# Shaping a minibinder against the thioesterase PaaI

The target is the bacterial hydroxyphenylacetyl-CoA thioesterase PaaI, and the binder has 64 residues. Every structure and binding outcome here comes from computation rather than experiment.

Target sequence: MYEADACSRALGIELVEVRPGYARLQMNIRPDFLNGHAICHGGLIFTLADSAFAFACNSYNVSTVAAGCTIEFLRPVQVDDRLTAEAVEQTMSGRTGIYDIRVTNRANETVAMFRGKSAQIKGTVIPV

Starting design: RLEFYRILNKAYQIRDAEAFRKYLKENGDFSDEEIEKFVKIADFFAEHGAGGDAMPEFAKAVNQ

Predicted starting complex, target first:
Amino acid sequence: MYEADACSRALGIELVEVRPGYARLQMNIRPDFLNGHAICHGGLIFTLADSAFAFACNSYNVSTVAAGCTIEFLRPVQVDDRLTAEAVEQTMSGRTGIYDIRVTNRANETVAMFRGKSAQIKGTVIPV
Amino acid sequence: RLEFYRILNKAYQIRDAEAFRKYLKENGDFSDEEIEKFVKIADFFAEHGAGGDAMPEFAKAVNQ
Repeated sequence: MYEADACSRALGIELVEVRPGYARLQMNIRPDFLNGHAICHGGLIFTLADSAFAFACNSYNVSTVAAGCTIEFLRPVQVDDRLTAEAVEQTMSGRTGIYDIRVTNRANETVAMFRGKSAQIKGTVIPV
Repeated sequence: RLEFYRILNKAYQIRDAEAFRKYLKENGDFSDEEIEKFVKIADFFAEHGAGGDAMPEFAKAVNQ
């Protein structure tokens, strides 16, 4: 049985590590990820970076939402590569956070840079 | 006592509710109520992975 969520889940985004204000995720690039130019869809690179951002800013168990972001695509991504997204908190000012996410390929070359602005809201991710 | 990021790391590593329940009982002073919430995270990762909406979706699932 196929589902739209099964396809999203089948993107194979893996959580490598989460620490306070930090997350590292990975994704292998399959042939079905390629666009009409035979390079990885930018939207999938965005999804990986955004996932890393979400884990990093929610790592404190304070419910946190995205308040804005930018992404710069710097290098095409080929089939069979493995992307690593590393999110690092740059600062927290009140409830606002700024996170930089660097996406690197198998050769440790930067393929994208993502900056996220987070907003902490009332509540926890998991009630305790 | 509770460090949420540690729960996330281990829940993703195990991705099995029963195995995670055992781990939590052996490796912390968590209440039964806390453990039941945390094992839902392992179930969620087993079903949905760590994709873009994982954080808000499992928070929603656990709190419903």

The starting design lays helix 1 along target residues 14–20. Binder Leu8, Phe45, Ala50 and Met55 gather around target Phe55, while helices 3 and 4 meet the target's tail at Val125 and Ile126. Each candidate mutates the best design so far and is compared with it.

## Around target Phe55

Problem: Might the Asn9→Leu + Ile41→Ala + Gly52→Asp variant be expected to bind more poorly?

Solution: Yes, far more poorly, with no reliable pose. Leucine cannot make Asn9's hydrogen bond to the target Val18 backbone, alanine shortens a contact with target Ile126, and aspartate brings charge beside target Ser51. Their separate effects are unknown.

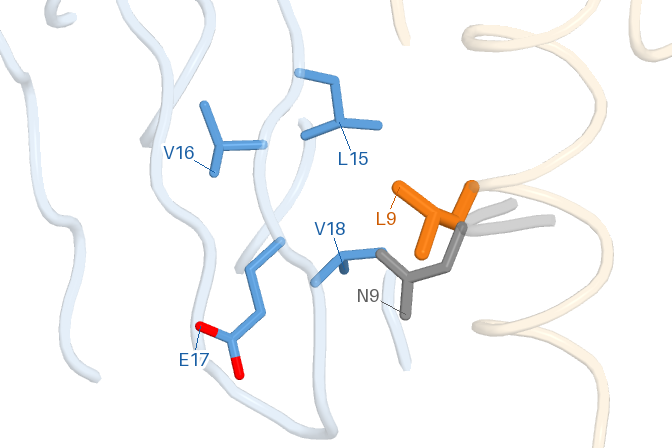
Asn9→Leu near target Leu15 and Val18, with the old side chain gray, the new orange and the target blue. Only one of the repeated predictions is pictured each time, with dashes for its possible hydrogen bonds; the text follows the consensus of the predictions, so the two can differ.

Problem: Could Glu47→Trp + His48→Tyr + Met55→Ile give a tighter hold?

Solution: No, a far looser hold is predicted, and placement is uncertain. Large rings replace two residues that only graze target Arg9. Branched isoleucine may fit poorly where methionine lies against target Ala54, Phe55, Asn58 and Val125.

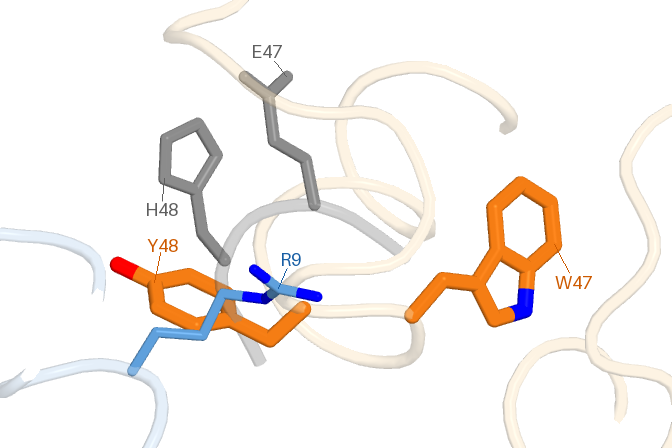
His48→Tyr and Glu47→Trp near target Arg9, overlaid on the earlier pose.

Problem: If I introduce Asn9→Leu + Asp53→Ile + Met55→Phe, does binding go down?

Solution: No, predicted binding rises, and these mutations carry forward. Leu9 trades the hydrogen bond for packing against target Leu15 and Glu17. Ile53 reaches target Phe55, where aspartate had no lasting contact, and binder Phe55 keeps methionine's partners. Extra nonpolar burial plausibly outweighs a few contacts lost elsewhere.

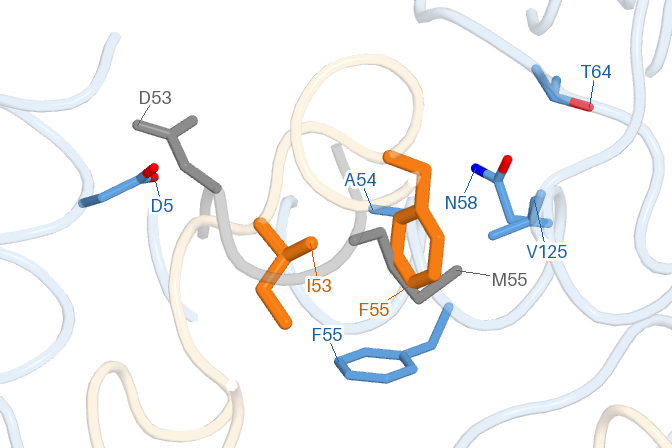
Met55→Phe and Asp53→Ile near target Ala54, Phe55, Asn58 and Val125.

Problem: Does Asp32→Glu + Glu36→Lys + Lys37→Gln + Glu47→Lys improve binding?

Solution: Yes, in the prediction, so this becomes the best design so far. Gln37 rests on target Pro127, which lysine by now only brushed. Position 47 keeps its backbone hydrogen bond to target Arg9, and positions 32 and 36 stay clear of the target. These contacts do little to explain the gain.

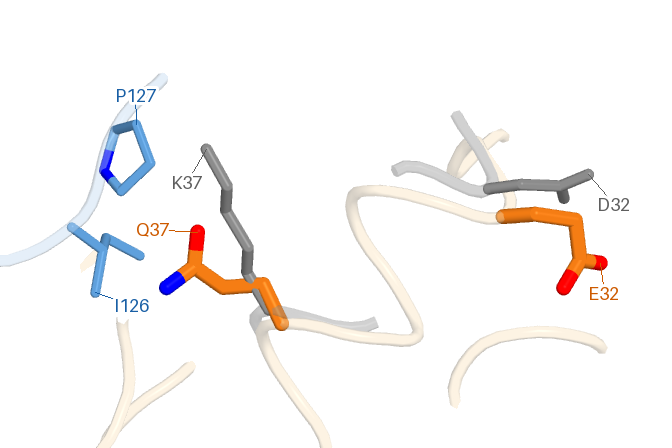
Lys37→Gln and Asp32→Glu, with target Ile126 and Pro127.

## Helix 1 and the central loop

Problem: Might Tyr5→Leu + Tyr12→Glu + Pro56→Ala weaken binding?

Solution: Yes, far poorer binding is expected, without a dependable pose. Tyr5 covers target Val18, Arg19 and Pro20, Tyr12 covers target Glu14 and Leu15, and Pro56 meets target Val65. Losing all three rings probably strips away too much packing.

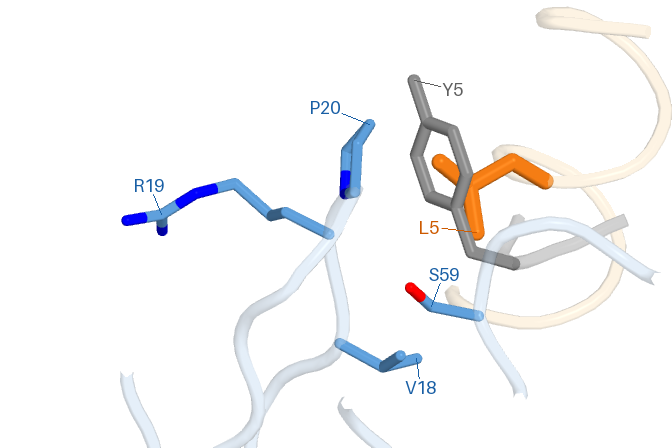
Tyr5→Leu near target Val18, Arg19 and Pro20, overlaid on the earlier pose.

Problem: Could Phe4→Glu + Gly52→Asn + Pro56→Leu tighten the hold?

Solution: No, the computed hold is far looser and the pose unresolved. Glutamate puts charge where Phe4 packs against target Asn61, Val125 and Ile126, a likely penalty. Asparagine enlarges the loop beside target Ser51, and leucine replaces the rigid proline at target Val65.

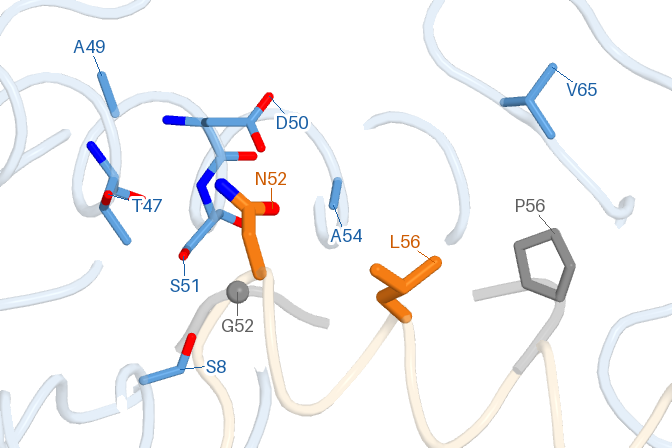
Gly52→Asn and Pro56→Leu near target Ser8, Ser51 and Val65, overlaid on the earlier pose.

Problem: If I introduce Phe4→Asn + Tyr12→Leu + Phe45→Trp, does binding drop?

Solution: Yes, predicted binding drops steeply, leaving no trustworthy pose. Helix 1 loses aromatic cover over target Ile126 and Leu15, while tryptophan may crowd target Phe55, which Phe45 touches.

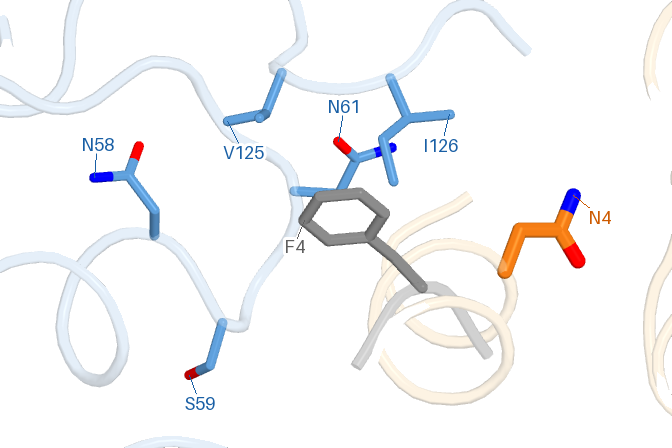
Phe4→Asn near target Asn61, Val125 and Ile126.

Problem: Does Tyr5→Phe + Tyr12→Trp + Glu34→Phe + Ala50→Leu improve binding?

Solution: No, modelled binding is far worse, with placement uncertain. Keeping positions 5 and 12 aromatic is not enough here. Leucine may overfill Ala50's spot against target Phe55, while Glu34 only skims target Val128.

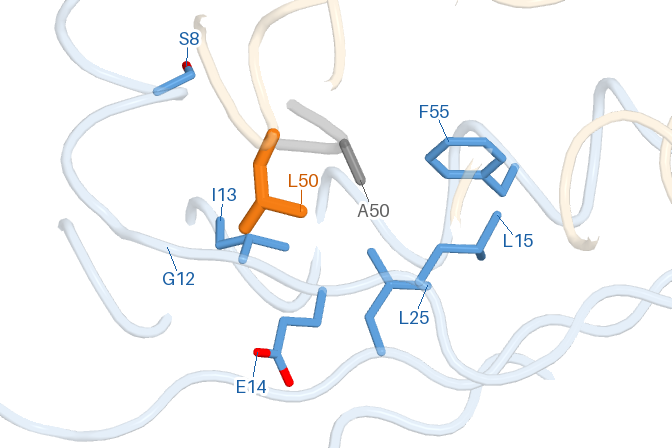
Ala50→Leu near target Leu15 and Phe55, overlaid on the earlier pose.

Problem: Might Leu9→Glu + Lys47→Arg + Phe55→Tyr bind more poorly?

Solution: Yes, much poorer binding is expected, and no pose is secure. Glu9 would face target Glu17, inviting repulsion, and Tyr55 would bring a hydroxyl into a largely nonpolar contact. Position 47 bonds through its backbone, so arginine seems less suspect.

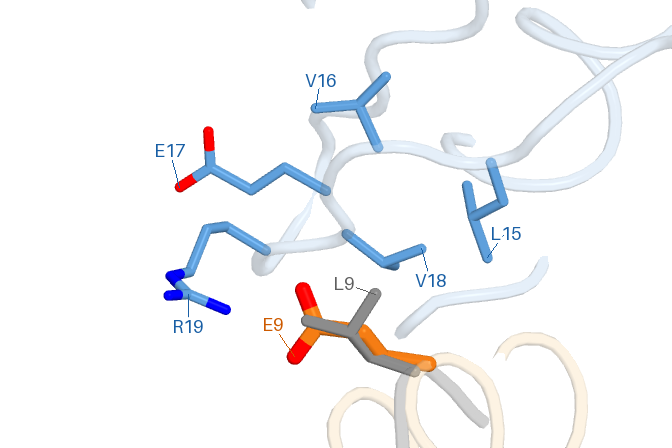
Leu9→Glu near target Leu15 and Glu17.

## Helix 4 and its neighbouring loop

Problem: Could Gly52→Phe + Phe58→Leu + Ala59→Gly give a tighter hold?

Solution: No, a far looser hold is predicted. Phe52 makes new contacts, including target Phe53, Cys57 and Val65, but the binder shifts, and Ile53 leaves target Phe55. Leu58 still meets target Val125, while Gly59 scarcely does and binder Phe55 loses it. The new packing seems to cost the old fit.

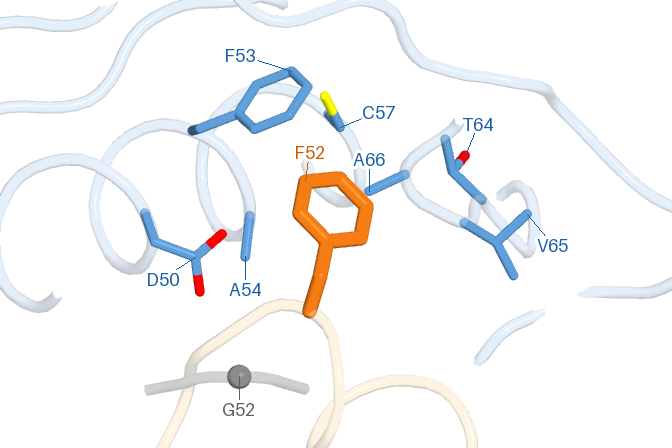
Gly52→Phe near target Phe53, Cys57 and Val65, with the old binder overlaid on the new pose.

Problem: If I introduce Gln37→Arg + Lys47→Asn + Pro56→Gly + Ala59→Leu, does binding go down?

Solution: Yes, computed binding falls sharply, although Arg37 gains target Ile126 and a hydrogen bond to the target Pro127 backbone. Asn47 and Leu59 keep the old partners. Gly56 loses target Val65, Ile53 loses target Phe55, and binder Phe55 loses target Val125, suggesting a loosened centre.

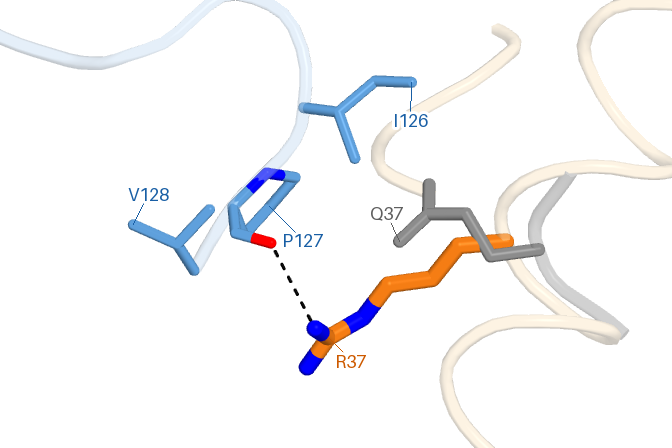
Gln37→Arg near target Ile126 and Pro127.

Problem: Does Leu8→Ile + Phe55→Pro + Asn63→Asp improve binding?

Solution: No, predicted binding is far worse, with no settled pose. Positions 8 and 55 both pack on target Phe55, and proline removes a large ring there. Aspartate cannot donate a side-chain hydrogen bond to the target Val125 backbone as Asn63 can.

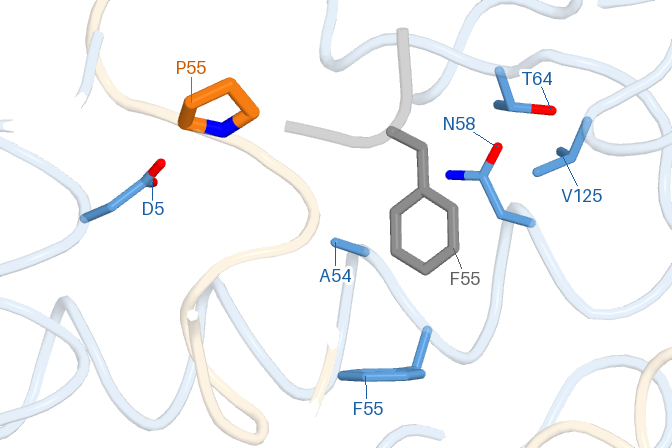
Phe55→Pro near target Phe55, Asn58 and Val125, overlaid on the earlier pose.

Problem: Might Ile7→Leu + Phe38→Tyr + Gly52→Asn be expected to bind more poorly?

Solution: No, it should bind better, and it becomes the best design so far. Asn52 keeps the backbone hydrogen bond to target Ser51 and adds a bond to target Ser8. Tyr38 still packs on target Ile126, and Leu7 still only grazes it. The new bond may help, which suggests that the earlier Asn52 candidate suffered from its other mutations.

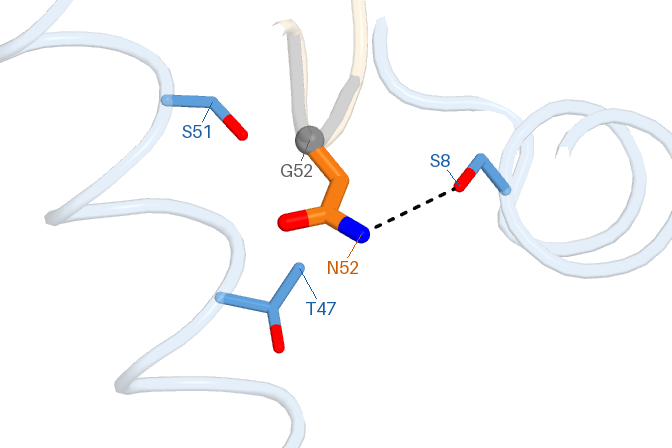
Gly52→Asn near target Ser8 and Ser51.

## The target's strand and tail

Problem: Could Tyr5→Glu + Leu9→Thr + Tyr12→Phe + Ala46→Ile tighten the hold?

Solution: No, the modelled hold is far looser and the placement doubtful. Smaller, more polar residues at 5 and 9 probably cover target residues 15–20 poorly. Position 12 also loses its hydroxyl, and position 46 grows beside target Arg9.

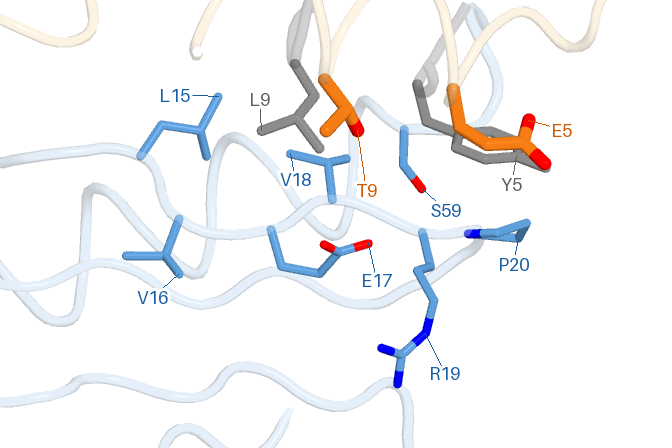
Tyr5→Glu and Leu9→Thr along target Leu15 to Pro20, overlaid on the earlier pose.

Problem: If I introduce Leu2→Lys + Tyr38→Leu + Ala50→Thr, does binding drop?

Solution: Yes, predicted binding drops steeply. Thr50 gains a hydrogen bond to the target Ile13 backbone but loses target Leu15. Leu38 hardly reaches target Ile126, and position 2 stays out of contact. Packing on target Val65 and Val125 also thins, apparently outweighing the gains.

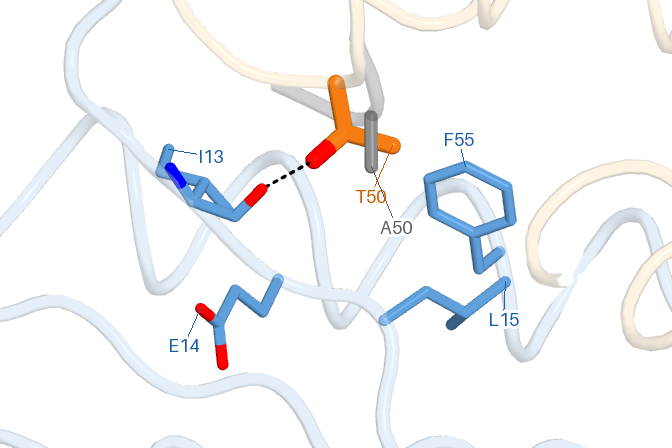
Ala50→Thr near target Ile13, Leu15 and Phe55.

Problem: Does Arg6→Glu + Tyr12→Ser + Ala59→Gly improve binding?

Solution: No, computed binding is worse. Ser12 keeps target Leu15 but loses target Glu14, and Gly59 only brushes target Val125. Neither residue at position 6 makes steady contact, so reduced packing is the likelier cause.

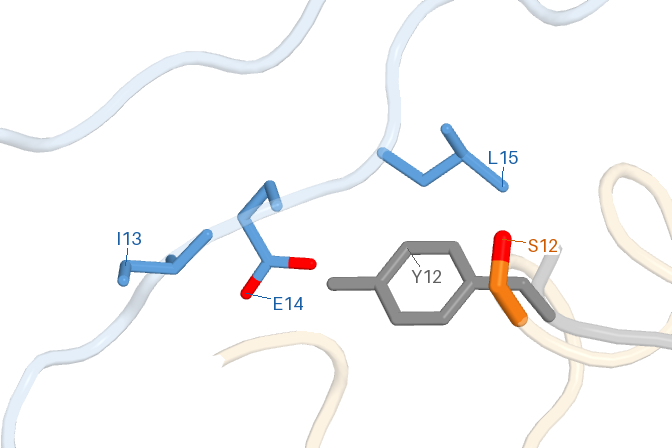
Tyr12→Ser near target Glu14 and Leu15.

Problem: Might Phe4→Tyr + Leu9→Asn + Gln37→Glu weaken binding?

Solution: Yes, far poorer binding is expected. Tyr4 adds target Ser59, and Glu37 rests on target Pro127. Asn9 regains its bond to the target Val18 backbone but gives up target Leu15 and Glu17, while Asn63 loses its bond to target Val125. The contacts do not clearly explain so large a fall.

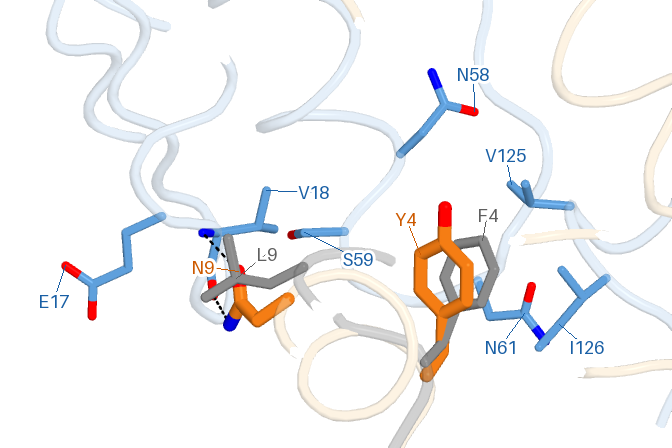
Phe4→Tyr and Leu9→Asn near target Val18, Ser59 and Ile126.

Problem: Could Leu2→Ala + Gln37→Glu + Pro56→Ala give a tighter hold?

Solution: No, a far looser hold is predicted, without a reliable pose. Leu2 and Gln37 contribute little direct contact, so suspicion falls on losing Pro56, which meets target Val65 and may brace helix 4. Glu37, however, also appears in the previous weak candidate.

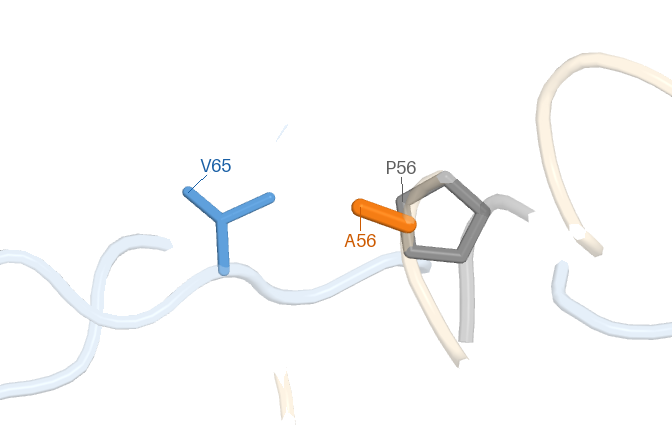
Pro56→Ala near target Val65.

Problem: If I introduce Leu2→Ile + Tyr38→Asn + Ala50→Leu, does binding go down?

Solution: Yes, modelled binding falls sharply and the pose is uncertain. Position 2 lies away from the target, but asparagine removes the ring on target Ile126. Leucine may again be too large between target Leu15 and Phe55.

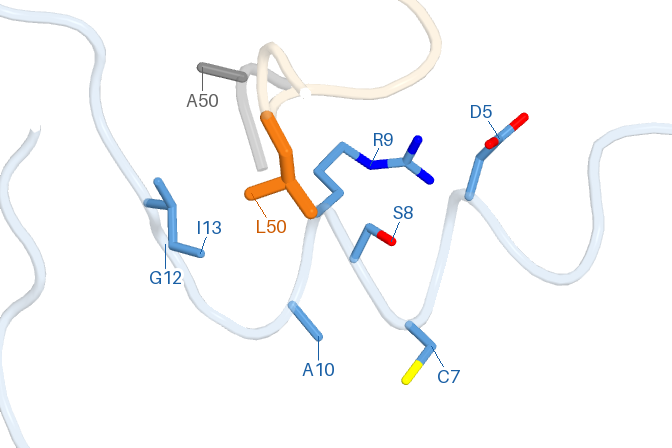
Ala50→Leu near target Ser8, Gly12 and Ile13, overlaid on the earlier pose.

## The whole interface

The best design overall is the Ile7→Leu + Phe38→Tyr + Gly52→Asn candidate, which inherits both earlier sets of accepted mutations. It is predicted to bind far better than the start, with a confidently modelled interface.

Final sequence: RLEFYRLLLKAYQIRDAEAFRKYLKENGDFSEEEIKQYVKIADFFAKHGAGNIAFPEFAKAVNQ

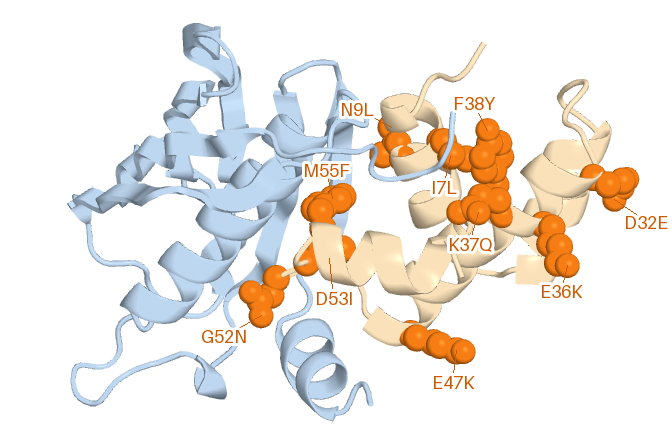
The final complex, with the target pale blue, the binder pale orange and side chains differing from the start as orange spheres.

Because mutations come in groups, preferences at single positions are inferences. The predictions favor nonpolar cover of target Phe55 by binder Leu8, Phe45, Ile53 and Phe55, with a small Ala50 alongside. Along the target's strand they favor Tyr5, Leu9 and Tyr12. At its tail they favor Phe4, Phe58, Ala59 and an aromatic residue at 38. Pro56 sits on target Val65, and binder Asn52 and Asn63 supply hydrogen bonds.

The predictions argue against putting acidic residues on these packing surfaces, shrinking the aromatic contacts, enlarging Ala50, placing a bulky ring at 52 or replacing Pro56. They also disfavor extra contacts that come at the cost of the fit around target Phe55 and Val125.